# An antibody Fv against an Entomomonas dehydrogenase

A tyrosine stands out at this site, on a helix otherwise rich in acidic and amide side chains. The target was a dehydrogenase from Entomomonas, possibly a single domain of it, and the binder was an antibody Fv. All structures and changes in binding reported here were predicted, not measured.

Target sequence: MSQSITTTLEQLAHVRQILVALTETEQVSADEHALFIERFDELMQLLQDNAEDSQYLGQEIISQIFFRYPQVAHLIPRELLWFFGGDCLHFMPDEEIDLFQQLEDLQYQAESNGESFNWLQAKQQLLQKKP

Starting heavy and light chains: VH: EVQLQQSGAELVKPGASVKLSCTASGFTSNKQIMHWVKQRPEQGLEWIGRIFFAAGETKYDPKFQGKATITADTSSNTAYLQLSSLTSEDTAVYYCARGTSFVYWGQGTTLTVSS VL: DIVLTQSQKFMSTSVGDRVSVTCKASQNVKDKLAWYQQKPGQSPKALIYSATSRQSGVPDRFTGSGSGTDFTLTISNVQSEDLAEYFCQQHYSYPYTFGGGTKLEIK

Residues are numbered sequentially along each chain. In the starting model, heavy-chain Val2, Phe27 and Tyr104 gathered around that tyrosine, target Tyr108. Heavy-chain Arg50, Lys31 and Arg98 formed salt bridges to the target's acids, while light-chain Tyr49 and Ser56 met the far end of the site. Each candidate was built on, and compared with, the best so far, called the working design.

## 1. Light-chain Asp31 to Asn

This swap was predicted to be tolerated, and the working design stayed as it was. Neither side chain made a lasting target contact from this CDR-L1 position, so the charge probably mattered little. Elsewhere, heavy-chain Arg98 stopped resting against target Gln101.

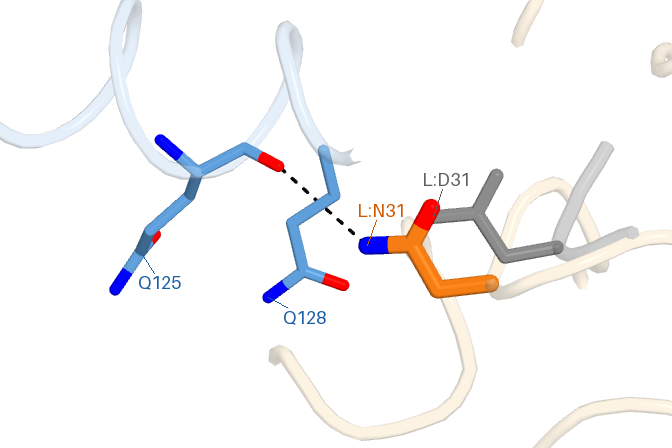
Light-chain Asp31 to Asn near target Gln125 and Gln128, with the old side chain gray, the new one orange and target residues blue. The close-ups each come from a single predicted structure, whose polar contacts are dashed; the discussion ignores those that don't recur across predictions.

## 2. Light-chain Asp31 to Ile

The modelled interaction was essentially unchanged, and the swap was not kept. Isoleucine reached target Lys129, while heavy-chain Lys31 lost its hydrogen bond to target Ser2. Accepting both an amide and a hydrocarbon suggested a permissive, peripheral position.

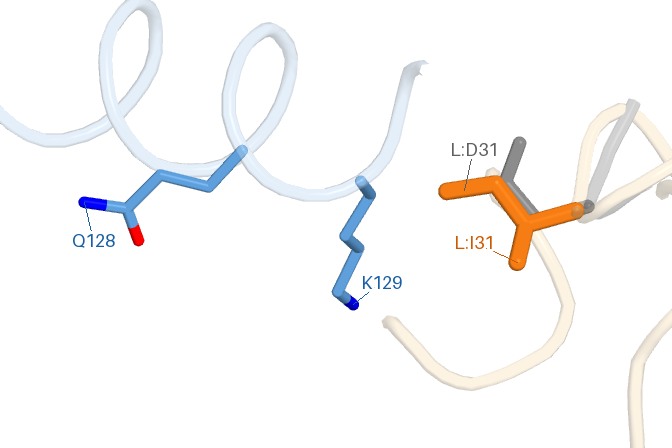
Light-chain Asp31 to Ile, with target Gln128 and Lys129.

## 3. Heavy-chain Lys31 to Trp, Arg98 to Lys and Ser101 to Pro

Together these swaps were predicted to be damaging. Lys31 had lain against target Trp82 and paired with Glu104, Arg98 had bridged Glu104 and Asp105, and Ser101 had only grazed Gln102. The candidate could not be placed reliably. Disturbed charge pairing was a plausible cause, but no single swap could be blamed.

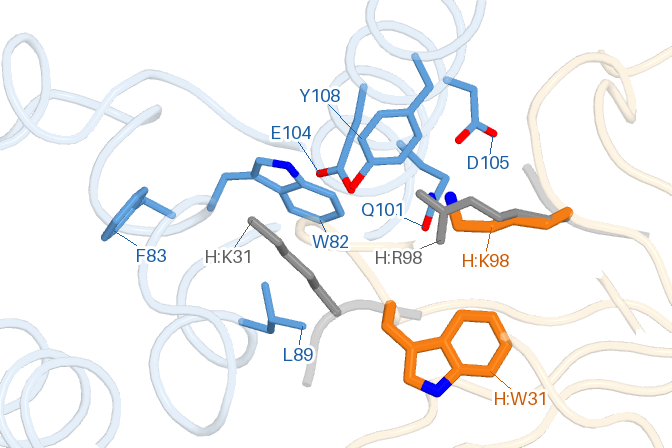
Heavy-chain Lys31 to Trp and Arg98 to Lys, overlaid on the earlier pose near target Trp82, Glu104 and Asp105.

## 4. Light-chain Ser56 to Thr

The modelled interface deteriorated. In CDR-L2, serine had nestled against target Gln109 and hydrogen-bonded to Asn113 and Glu115. Threonine retains the hydroxyl, yet gave no dependable binding geometry; its extra methyl may have crowded this polar corner.

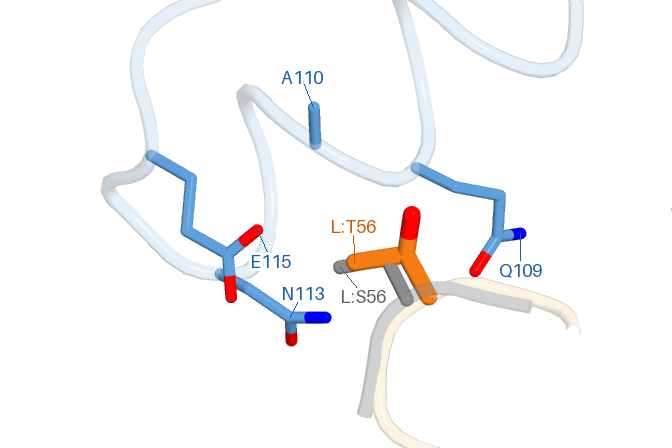
Light-chain Ser56 to Thr, with target Gln109, Asn113 and Glu115.

## 5. Heavy-chain Asn30 to Thr and Ala54 to Asn, light-chain Asp31 to Asn

This candidate was inferior by the score, and its placement was uncertain. Asn30 had hydrogen-bonded to the backbone of target Phe84 and Gly86, and Ala54 had sat against Gly86. The light-chain swap had been neutral alone, so suspicion fell on the heavy-chain pair, close to the target backbone.

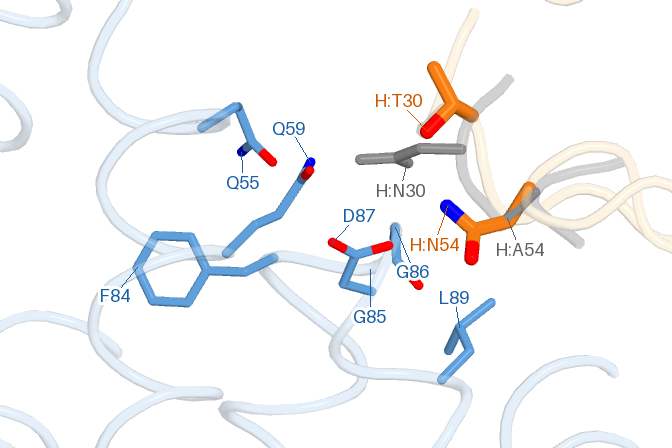
Heavy-chain Asn30 to Thr and Ala54 to Asn, superimposed on the earlier pose beside target Phe84, Gly85 and Gly86.

## 6. Heavy-chain Tyr104 to Met

With methionine, the modelled interaction got weaker. The CDR-H3 tyrosine had covered target Asp105, Tyr108 and Gln109, whereas this candidate found no convincing orientation. A flexible side chain probably could not replace the broad, flat face of a ring.

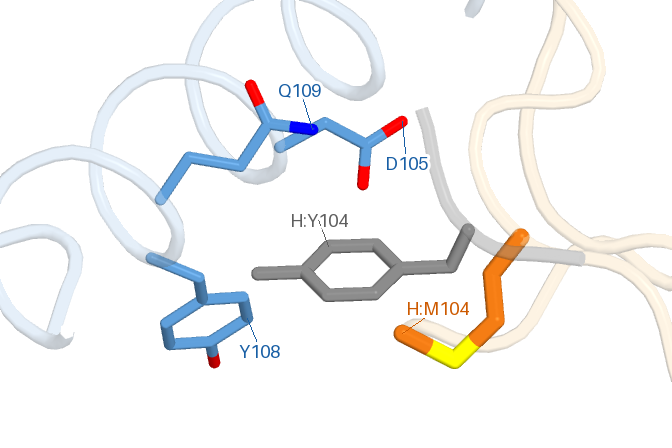
Heavy-chain Tyr104 to Met, with target Asp105, Tyr108 and Gln109.

## 7. Heavy-chain Phe52 to Tyr and Val103 to Gln, light-chain Tyr96 to Ile

The combination was predicted to be damaging. Phe52 had leaned on target Ile97, Val103 on Asp105 and Gln109, and Tyr96 had just reached Asp98. Both heavy-chain swaps added polarity at packing positions, but without a trustworthy complex the cause remained open.

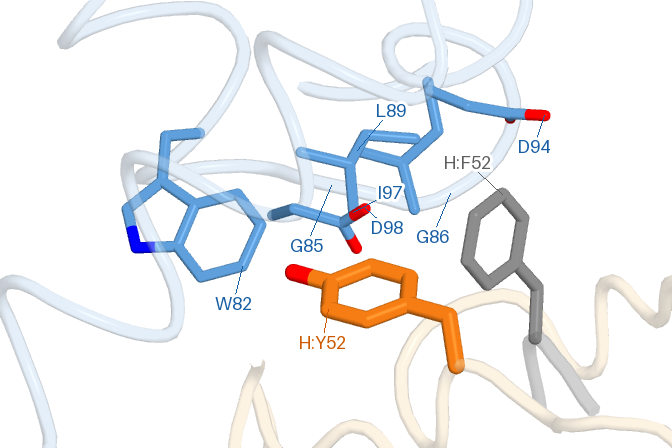
Heavy-chain Phe52 to Tyr, with target Trp82, Leu89 and Ile97.

## 8. Heavy-chain Arg98 to Lys and Gly99 to Ala, light-chain Lys32 to Arg

Conservative as these swaps looked, the modelled interface deteriorated. Arg98 had supplied salt bridges, Gly99 had skimmed target Gln101 and Asp105, and Lys32 had made no persistent contact. No reliable arrangement emerged, perhaps because adjacent CDR-H3 residues facing the helix had both changed.

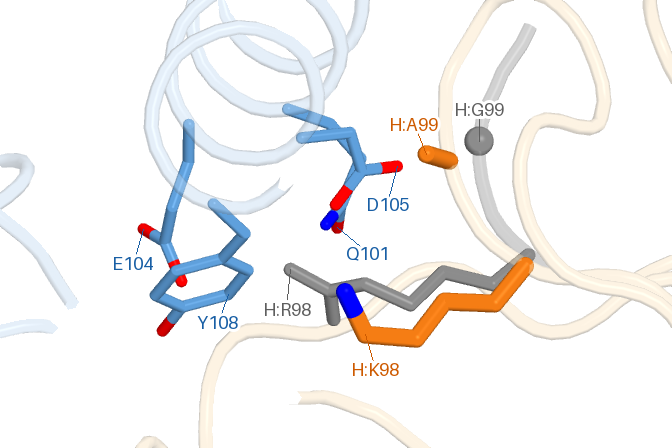
Heavy-chain Arg98 to Lys and Gly99 to Ala, laid over the earlier pose at target Gln101, Glu104 and Asp105.

## 9. Heavy-chain Arg98 to Tyr, light-chain Ser56 to Asn and Tyr94 to Ser

By the score, this candidate was inferior. It removed the positive charge facing target Glu104 and Asp105 and enlarged the serine beside Asn113 and Glu115; Tyr94 had only brushed Asp98. Either of the first two changes might explain why its position on the target was unresolved.

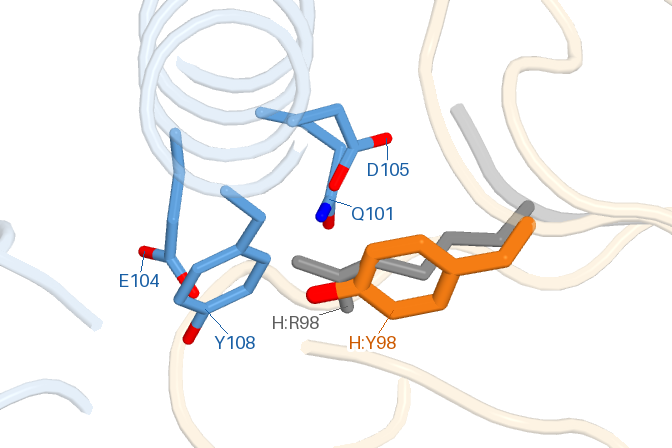
Heavy-chain Arg98 to Tyr, overlaid on the earlier pose near target Glu104 and Asp105.

## 10. Heavy-chain Arg98 to Lys

Made alone, this swap was predicted to be damaging. Arginine had lain along target Gln101 and Asp105 while pairing with Glu104 and Asp105. Lysine kept the charge but yielded no credible complex, suggesting that the reach and broad hydrogen-bonding edge of the guanidinium mattered. That would also fit the earlier candidates altered here.

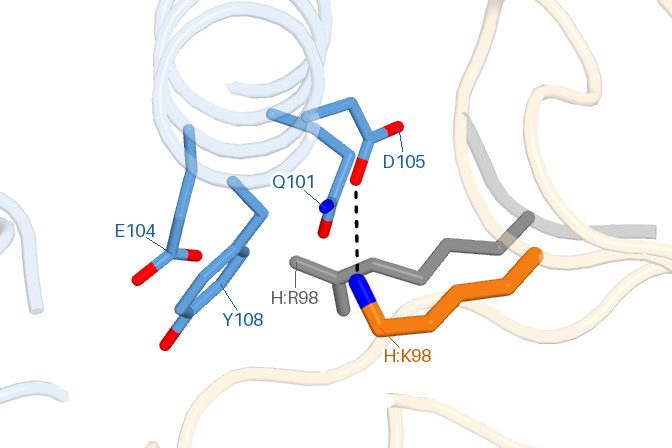
Heavy-chain Arg98 to Lys, with target Gln101, Glu104 and Asp105.

## 11. Light-chain Ser56 to Gln

The modelled interaction weakened, leaving the binding mode uncertain. Glutamine can hydrogen-bond, but its polar group lies much farther from the backbone. Taken with threonine, this suggested that the space among target Gln109, Asn113 and Glu115 suited only a very small side chain.

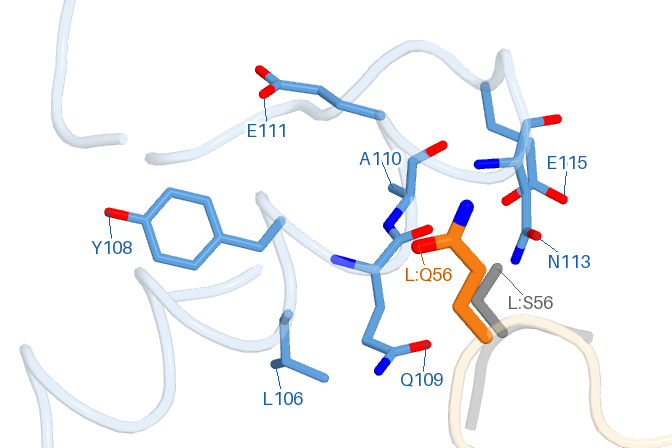
Light-chain Ser56 to Gln, superimposed on the earlier pose among target Gln109, Asn113 and Glu115.

## 12. Heavy-chain Gly26 to Asn and Ile33 to Phe, light-chain Ser56 to Leu

These swaps proved inferior by the score, with no well-defined complex. Gly26 had grazed target Tyr108, and Ile33 had fitted against Ile97 and Gln101. All three side chains grew, and leucine also removed Ser56's hydroxyl, so the phenylalanine could not be judged separately.

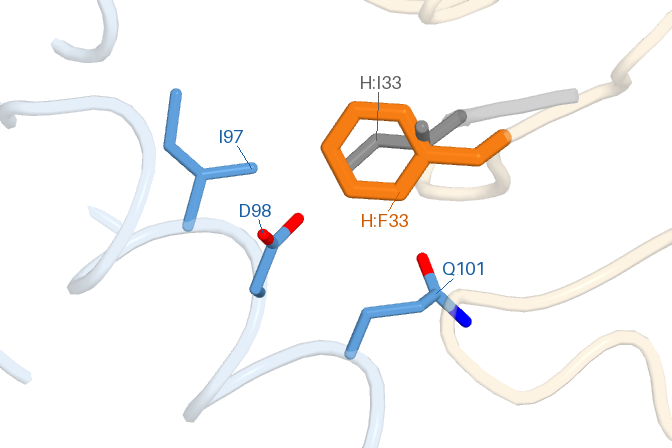
Heavy-chain Ile33 to Phe, with target Ile97, Asp98 and Gln101.

## 13. Heavy-chain Tyr104 to Trp

This swap was predicted to be advantageous and entered the working design. Tryptophan kept contact with target Tyr108 and Gln109, though not Asp105. CDR-H1 contacts shifted too: heavy-chain Thr28 and Ser29 gained hydrogen bonds to target Tyr108 and Glu104 respectively, while Asn30 and Lys31 lost theirs to Phe84, Gly86 and Ser2. Set against methionine, the result suggested that a broad aromatic surface suited this position, although the rearrangement may have contributed.

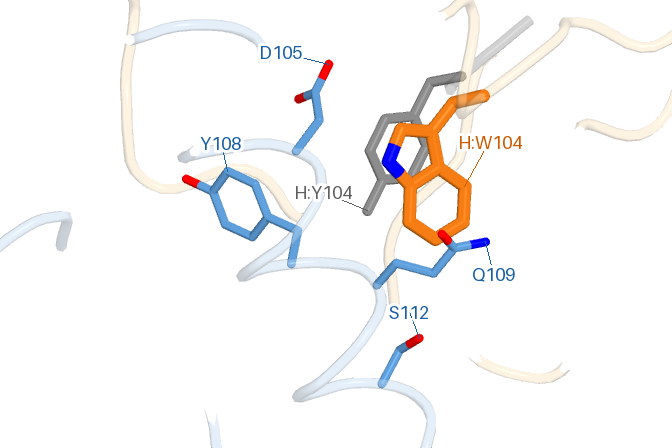
Heavy-chain Tyr104 to Trp, with target Asp105, Tyr108 and Gln109.

## 14. Heavy-chain Thr28 to Tyr, Ile33 to Leu and Ala55 to Leu

The modelled interface improved greatly, and all three swaps were carried forward. In CDR-H2, Leu55 reached target Leu89 and His90, where alanine had made no regular contact. Leu33 kept the packing and backbone hydrogen bond to Gln101 and extended over Ile97 and Asp98. Tyr28 gave up threonine's hydrogen bonds to Met1 and Tyr108 and found no lasting partner.

Elsewhere in the heavy chain, Phe52 met target Trp82, Thr100 met Gln102 and Arg50 regained its salt bridge to Asp94, while Ser29 lost its hydrogen bonds and Arg98 its packing against Asp105. Fuller hydrophobic coverage probably outweighed the losses, but no swap was tested alone.

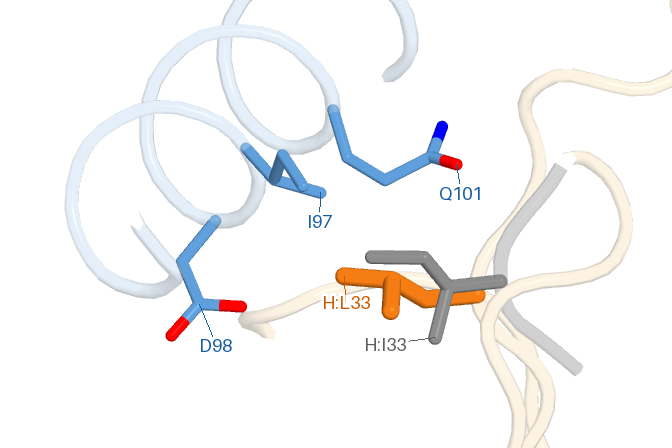
Heavy-chain Ile33 to Leu, with target Ile97, Asp98 and Gln101.

## 15. Heavy-chain Gly99 to Ala

The modelled interaction got much weaker, and glycine was retained. The new methyl pressed against target Asp105, which glycine had only skimmed, but neighbouring heavy-chain Thr100 lost its packing against Asp98 and Gln102 and its hydrogen bond to the Asp98 backbone. Even a methyl apparently pushed CDR-H3 out of position.

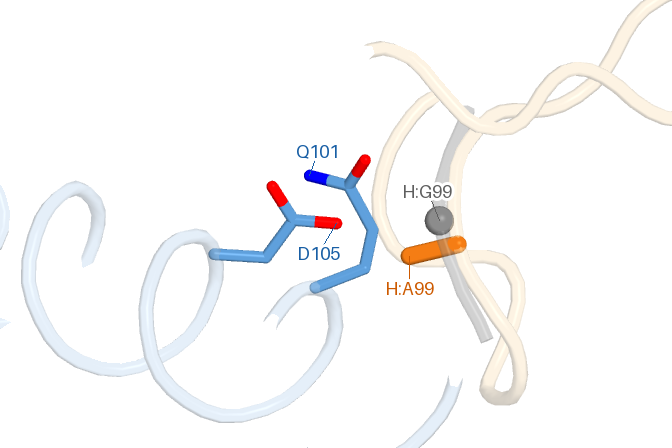
Heavy-chain Gly99 to Ala, with target Gln101 and Asp105.

## 16. Heavy-chain Ser101 to Pro

Proline was predicted to be damaging and was not adopted. Like serine, it only brushed target Gln102. Heavy-chain Thr100, however, traded its hydrogen bond to Asp98 for one to Gln102. Light-chain Tyr49 and Ser56 lost their packing against target Leu126 and Gln109 respectively, although Ser67 gained a hydrogen bond to the Pro131 backbone. A more constrained loop may have shifted how the Fv sat.

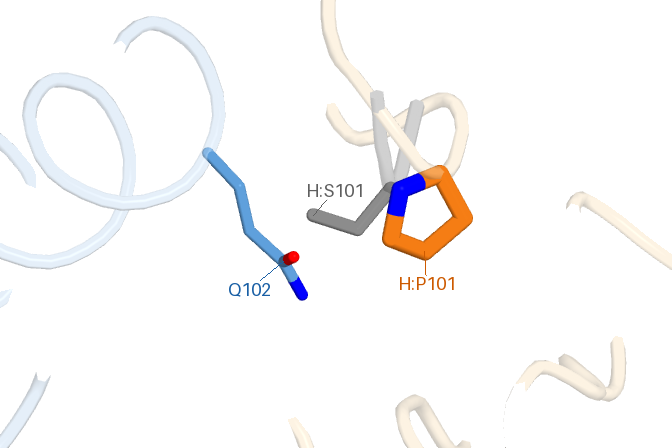
Heavy-chain Ser101 to Pro, with target Gln102.

## The final design and what the target wants

Candidate 14 was the best overall, carrying heavy-chain Thr28 to Tyr, Ile33 to Leu, Ala55 to Leu and Tyr104 to Trp. It was far superior to the start by the score, with moderate confidence in its modelled interface.

Final heavy and light chains: VH: EVQLQQSGAELVKPGASVKLSCTASGFYSNKQLMHWVKQRPEQGLEWIGRIFFALGETKYDPKFQGKATITADTSSNTAYLQLSSLTSEDTAVYYCARGTSFVWWGQGTTLTVSS VL: DIVLTQSQKFMSTSVGDRVSVTCKASQNVKDKLAWYQQKPGQSPKALIYSATSRQSGVPDRFTGSGSGTDFTLTISNVQSEDLAEYFCQQHYSYPYTFGGGTKLEIK

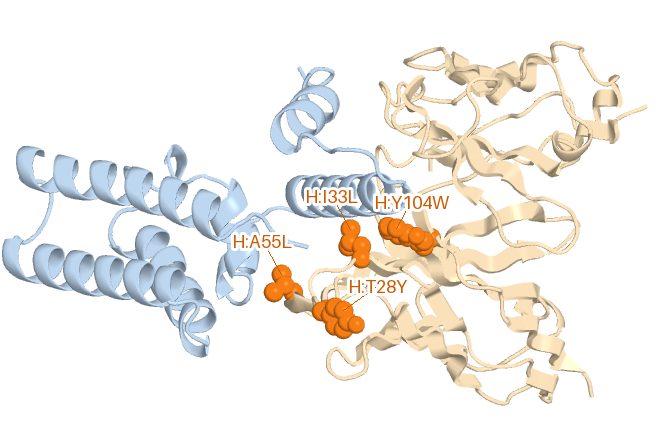
The whole final complex, with the target pale blue, the binder pale orange and side chains that differ from the start as orange spheres.

The predictions favored a large aromatic at heavy-chain 104, against target Tyr108. The best model also covered target Trp82, Leu89, His90 and Ile97 with heavy-chain Leu33, Phe52 and Leu55, whose individual contributions remained unresolved. Along the acidic helix, the predictions favored heavy-chain Arg98 facing Asp105, while Arg50 and Lys59 paired with Asp94.

Small residues mattered too: heavy-chain Gly99 and Ser101 appeared to let Thr100 sit against target Asp98 and Gln102, and light-chain Ser56 suited Asn113 and Glu115. Light-chain 31 accepted both substitutes tried. The predictions argued against enlarging heavy-chain Gly99 or light-chain Ser56, putting proline at heavy-chain 101, removing the ring at 104, or treating lysine as a stand-in for Arg98.